# Reading an antibody interface with an anti-sigma factor antagonist

The starting design is an antibody Fv set against a largely helical face of its target, an anti-sigma factor antagonist from unclassified Acidobacteriota.

Target sequence: MAQPRLELEKLAGSDGDRLILGLKGPLSVETVPNFIQTVRPERAAHLILEMSGVSFLDSAGVGALVQLFVHRRNKGQTFALAGLTHQGSAIIQVAGLRKLFPTYASSEEALASGNH

Starting design: VH: QVQLVQSGAEVKKPGSSVKVSCKASGGNFEKSVFGWVRQAPGQGLEWVGSVLPVVDLANYARKFQGRVTITADKSSNIAYMELTSLRFEDTAVYYCARDSRDDDDDLSYLNELRFDVWGQGTTVTVSS VL: QSALTQPPSASGSPGQSVTISCTGTYNDVRYMNFVSWYQQHAGKVPKLMIFEASKRPSGVPDRFSGSKSGNTASLTVSGLQAEDEADYYCSSAGKLVLTLVFGGGTKLTVL

Backbone model:
């Protein structure tokens, strides 16, 4: 059987200030290790994950998002989600995570929020 | 080295509340996960809920939703479980337990809890 | 009500091997990778014996081994000794972060 794949694509930004990463595929127990390995080293001051391509999110995926939030907060860096699907939004809400990091309907809204 | 010491036994009336404390020593309190597990007389282990102190995130078994609050005081290294609206069937030993992994680089254990350190247990008896 | 099913009892004679099963009642086999096993002697606190389906914490004898196949995890106790008489619980991840479920427990008797 083929392994599930999660693809990451830089949609906008640079390592120095703001970075938007688009995710495509499931964020779940099989894909989390590669996701963490790819995203955790990012040095951008402000990271936005564009999640519209993530149609399946389980507890392992949520755990990875919490891990990244804590890691970045410890370095004075920000972390936000954009474009969650209905399933992703429901899981984030049930897990109690809306208080931890901002979620936006789109990456455009996330960028507009950060332009104070 | 890593140790959990719980508050003493409680006798409570139905409809009241109990708050059990769990003092942790050793390890990194903030990055450890603290769980509460109960065991009624002659029964098996039942998970009640867990907390991750570093972000004040807690989740609970569905059975206890609305009656339980699990918190952690990072300044004193004490985890708490408060259970309200007590019933006779809440009579049990209540354990605090710890996933004592505290590697600064890895919180992957949030979806794979393993409790490697246990408190001595606190007996809560609900009787009229 | 547990989502993990264990036989209520198991037994063996000294020197034999005994296997205790833990079967998930929900069809998400991915979480069987996170099964842990706990030993609890009468009147004592539980002790972690196996984690991540097959790994042993430091200090746990190698005669305790874990495995998984499909939706079932197994704890095998080889070279059975009298002190192995205890209750054994499996656990696995719940649906959300910071959540966990226990199996109903298996009382192991050494004959």

Numbering is sequential along each chain. In CDR-H2, heavy-chain V54, V55 and L57 rest on target V70, F69, L100 and L97. CDR-H3 follows the target helix from S59 to V70 and forms a salt bridge with target R40. The light chain meets target V29, E30, D58, V62 and V94.

All structures and outcomes here are computed, so each verdict comes from a model and none from an experiment. Every step edits the incumbent, the best design so far, and is compared with it.

## The heavy-chain loops and the light-chain edge

Step 1. What does heavy-chain L57V + N111Y do?

Prediction: The pair scores above the starting design and becomes the incumbent. In CDR-H2, the smaller valine still touches target L97. In CDR-H3, tyrosine takes over asparagine's place on target S59 and A60, where a broad ring may cover these small residues better. Heavy-chain N59 also gains a hydrogen bond to the backbone of target A95. Neither edit can be credited alone.

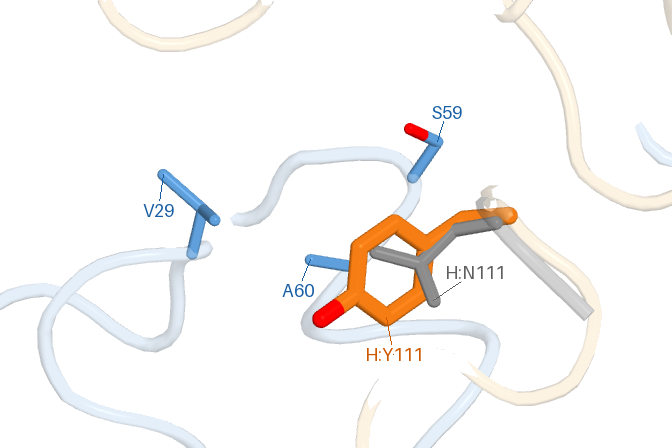
Heavy-chain N111Y near target V29, S59 and A60, with the old side chain gray, the new one orange and the target's residues blue. Each close-up shows one of several predicted models, with close polar atoms joined by dashes; the description keeps to bonds found in a majority of the models.

Step 2. How does heavy-chain L110S fare?

Prediction: It is predicted to weaken binding and is dropped. This CDR-H3 leucine lies against target G63 and V66, whereas serine only grazes target Q67. A short polar side chain probably leaves that nonpolar patch uncovered.

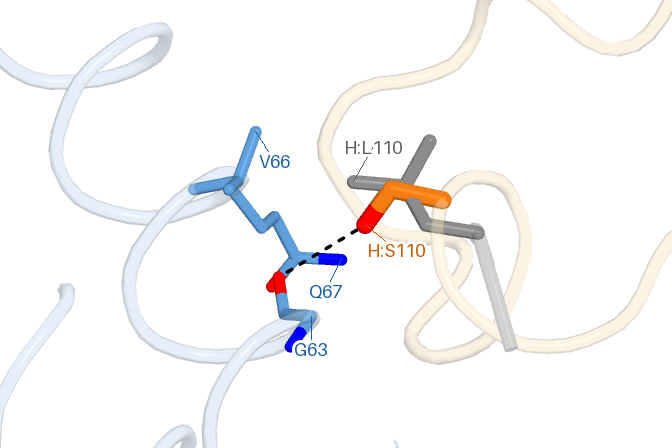
Heavy-chain L110S with target G63, V66 and Q67.

Step 3. What follows from heavy-chain V55T + light-chain R30I?

Prediction: The pair scores far below the incumbent, and no reliable pose emerges. Before the edits, heavy-chain V55 nestles against target F69 and L100, and light-chain R30, in CDR-L1, against target V29 and E30. A hydroxyl in a greasy site could be costly, as could losing a positive charge beside a glutamate, but the step cannot separate them.

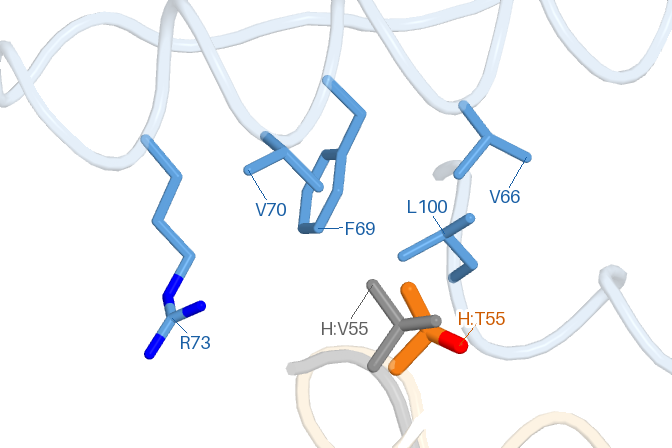
Heavy-chain V55T with target V66, F69, V70, R73 and L100.

## CDR-H3 and neighboring CDR-H2

Step 4. What is the effect of heavy-chain S108F?

Prediction: This edit is predicted to be advantageous and is carried forward. Serine has no consistent target contact, and phenylalanine only brushes target Q67. Elsewhere, heavy-chain D106 gains a salt bridge to target R40, and light-chain Y31 settles on target V29. The benefit may therefore be indirect, arising from how the loop sits.

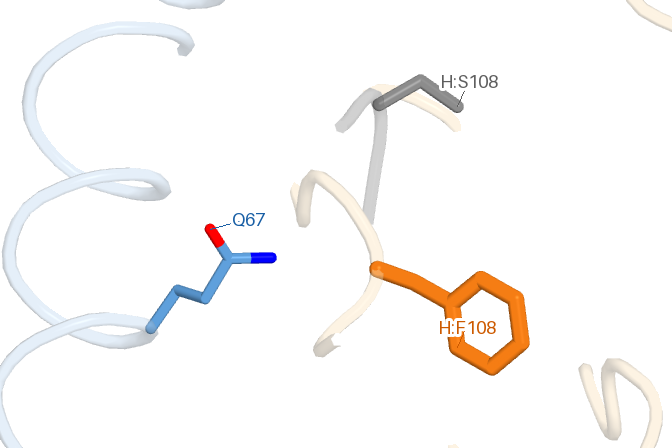
Heavy-chain S108F beside target Q67, with the old binder laid onto the new pose.

Step 5. How does heavy-chain L107Y + Y111G compare?

Prediction: The combination is predicted to impair binding and is discarded. Tyrosine at 107 keeps leucine's contact with target Q67. At 111, the ring lying on target V29 and A60 gives way to a glycine that hardly reaches target S59 and A60. Light-chain R30 gains a hydrogen bond, but light-chain Y31 and heavy-chain N59 lose contacts. The missing ring is a plausible, unisolated cause.

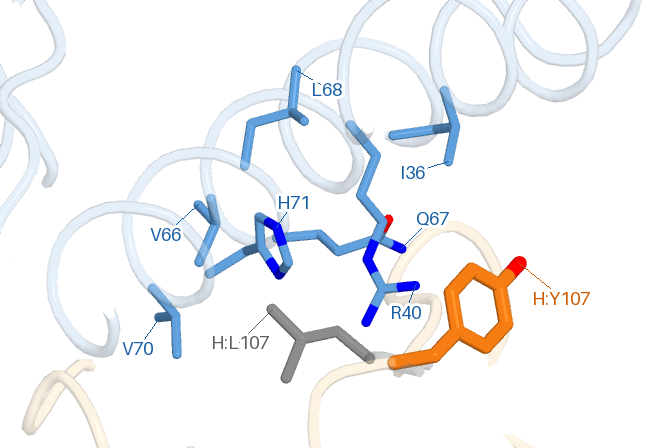
Heavy-chain L107Y with target residues including R40, Q67 and V70.

Step 6. What happens with heavy-chain N59T?

Prediction: It scores below the incumbent, so asparagine stays. Its hydrogen bond to the backbone of target A95 dwindles to a faint touch, perhaps because threonine is too short. The salt bridge from heavy-chain D106 to target R40 also disappears.

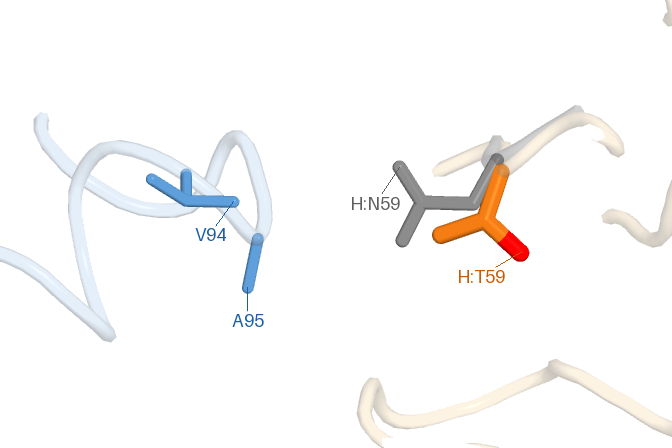
Heavy-chain N59T with target V94 and A95.

Step 7. Where does heavy-chain V57L + D104E leave the design?

Prediction: The pair is predicted to strengthen binding and becomes the incumbent. The restored leucine contacts target L97, as valine does. Aspartate at 104 has no steady partner, while glutamate lies against target H71 and hydrogen-bonds to it, suggesting that extra reach helps, though the edit is not tested alone. Heavy-chain F108 also gains target V32.

The gain comes despite losing the heavy-chain D106 salt bridge and the hydrogen bonds from heavy-chain N59 to target A95 and light-chain Y31 to target S59.

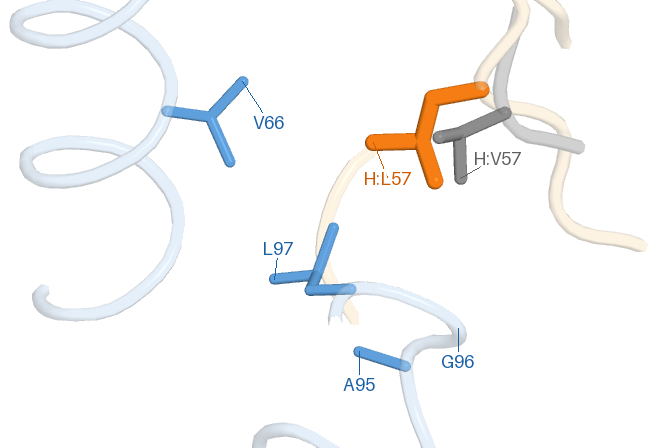
Heavy-chain V57L with target V66, A95, G96 and L97.

## The surface around target V66

Step 8. What does heavy-chain L57P do?

Prediction: Proline is predicted to be severely damaging and is rejected. The model no longer places the antibody with confidence. Leucine and valine both sit on target L97, so proline's constrained backbone and missing amide hydrogen may be distorting CDR-H2.

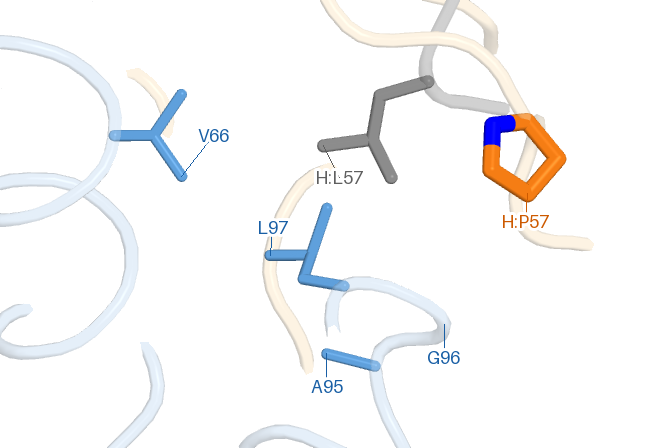
Heavy-chain L57P with target V66, A95, G96 and L97.

Step 9. How is heavy-chain L110F received?

Prediction: It is predicted to be tolerated, scoring about level with the incumbent, which keeps leucine. Phenylalanine preserves the contact with target V66 and adds target Q67, while new backbone hydrogen bonds to target Q67 and S59 appear elsewhere, for no net gain. Taken with the serine result, this suggests that hydrophobic bulk matters more here than exact shape.

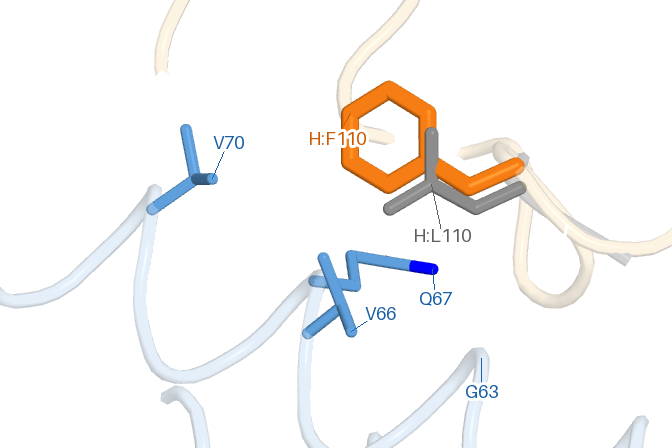
Heavy-chain L110F with target G63, V66, Q67 and V70.

Step 10. What comes of heavy-chain L52R?

Prediction: It scores far below the incumbent and yields no dependable pose. This CDR-H2 leucine only skims target V66 and V70, but a long, charged arginine may be hard to fit beside these nonpolar residues. A lightly touching position is not necessarily free to change.

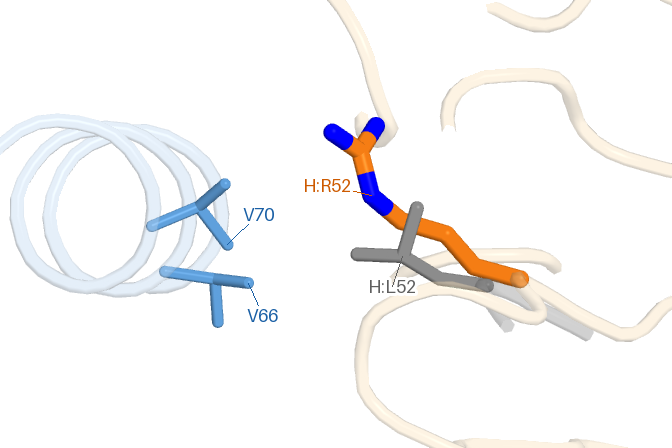
Heavy-chain L52R with target V66 and V70.

## The light-chain loops and CDR-H3

Step 11. What is the result of light-chain R30I + G94N?

Prediction: The pair is predicted to weaken binding sharply and is not kept. Isoleucine holds on to target V29 but gives up arginine's salt bridge with target E30. In CDR-L3, glycine's slight touch on target S59 vanishes with asparagine. Light-chain Y31 also loses its hydrogen bond to target D58, and gains elsewhere do not compensate. Both pairs containing R30I fare badly, which implicates it without isolating it.

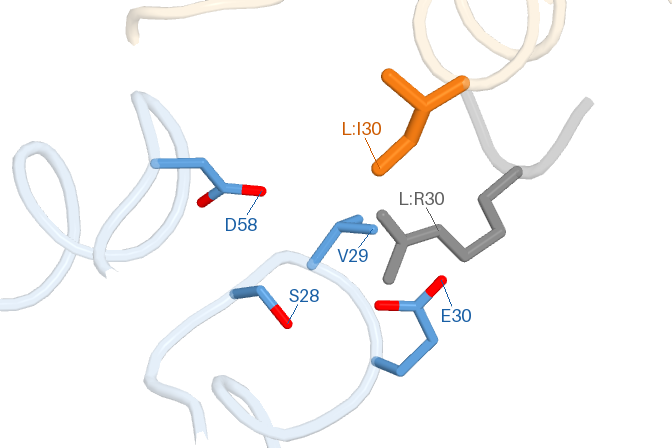
Light-chain R30I with target S28, V29, E30 and D58.

Step 12. How does heavy-chain F108A + Y111F perform?

Prediction: It falls far below the incumbent and is set aside. By now F108 covers target V29, V32 and P33, a nonpolar patch that alanine fails to engage. Phenylalanine at 111 keeps target A60 and trades target S59 for V29. Losing the ring at 108 seems the likelier cause, although the hydroxyl at 111 could matter too.

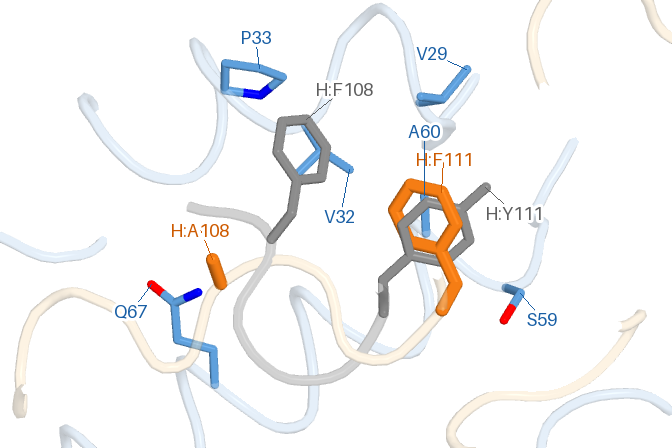
Heavy-chain F108A + Y111F with target V29, V32, P33, S59, A60 and Q67.

Step 13. What about heavy-chain L107F + Y111Q?

Prediction: These edits are predicted to impair binding greatly, and the incumbent stands. L107 now sits against target P33, I36 and Q37, whereas phenylalanine lies at target Q67 and V70. Glutamine at 111 retains target A60 but loses target S59. New backbone hydrogen bonds to target Q67 apparently cannot offset the displaced packing, the lost tyrosine, or both.

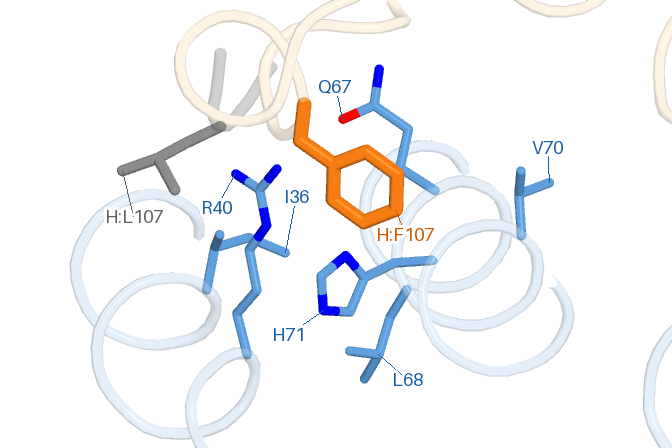
Heavy-chain L107F with target residues including I36, Q67 and V70, the old binder laid onto the new pose.

Step 14. What does heavy-chain D106S + light-chain L96F bring?

Prediction: The pair scores far below the incumbent and is dropped. Heavy-chain D106 has a backbone hydrogen bond to target Q67, while serine makes no lasting contact. In CDR-L3, phenylalanine touches target V94 just as leucine does, and light-chain V97 gains target S59. These modest shifts do not readily explain so large a fall.

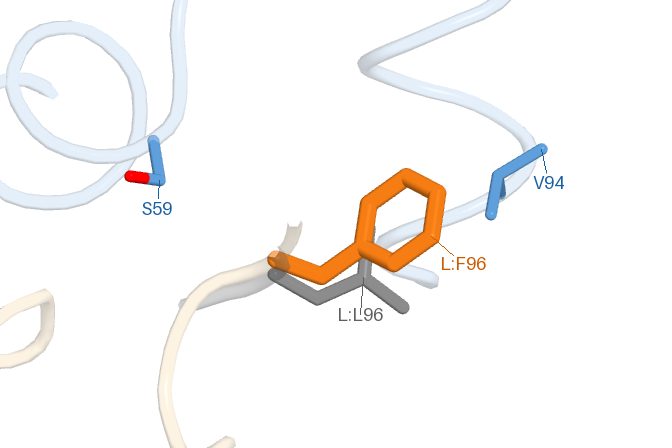
Light-chain L96F with target S59 and V94.

## What this target wants

The best design is the incumbent from step 7, carrying heavy-chain D104E + S108F + N111Y. It scores far above the start and has a confidently modelled interface.

Final design: VH: QVQLVQSGAEVKKPGSSVKVSCKASGGNFEKSVFGWVRQAPGQGLEWVGSVLPVVDLANYARKFQGRVTITADKSSNIAYMELTSLRFEDTAVYYCARDSRDDEDDLFYLYELRFDVWGQGTTVTVSS VL: QSALTQPPSASGSPGQSVTISCTGTYNDVRYMNFVSWYQQHAGKVPKLMIFEASKRPSGVPDRFSGSKSGNTASLTVSGLQAEDEADYYCSSAGKLVLTLVFGGGTKLTVL

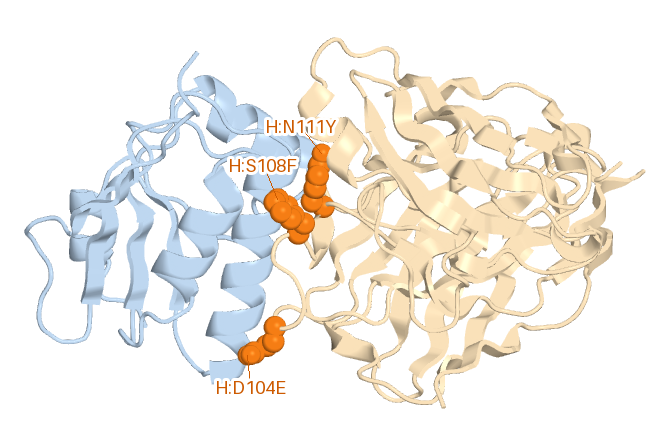
The whole final complex, with the target pale blue, the binder pale orange and side chains that differ from the start as orange spheres.

The predictions favor a hydrophobic stretch of CDR-H3: heavy-chain L107 on target P33 and I36, F108 on target V29 and V32, leucine or phenylalanine at 110 on target V66, and Y111 over target S59 and A60. In CDR-H2, they favor aliphatic residues at heavy-chain 52, 55 and 57, facing target V66, V70, F69, L100 and L97.

Around this core, the favored polar partners are heavy-chain E104 for target H71, heavy-chain D106 near target Q67, and light-chain R30 and Y31 for target E30 and D58. The support for these, and for heavy-chain 55, 107 and 111, comes from paired edits or modelled contacts and is less certain.

The clearest things to avoid are heavy-chain arginine at 52 and proline at 57, followed by serine at 110 and threonine at 59. Stripping the rings from heavy-chain 108 or 111 also looks risky, and extra contacts alone do not ensure better predicted binding.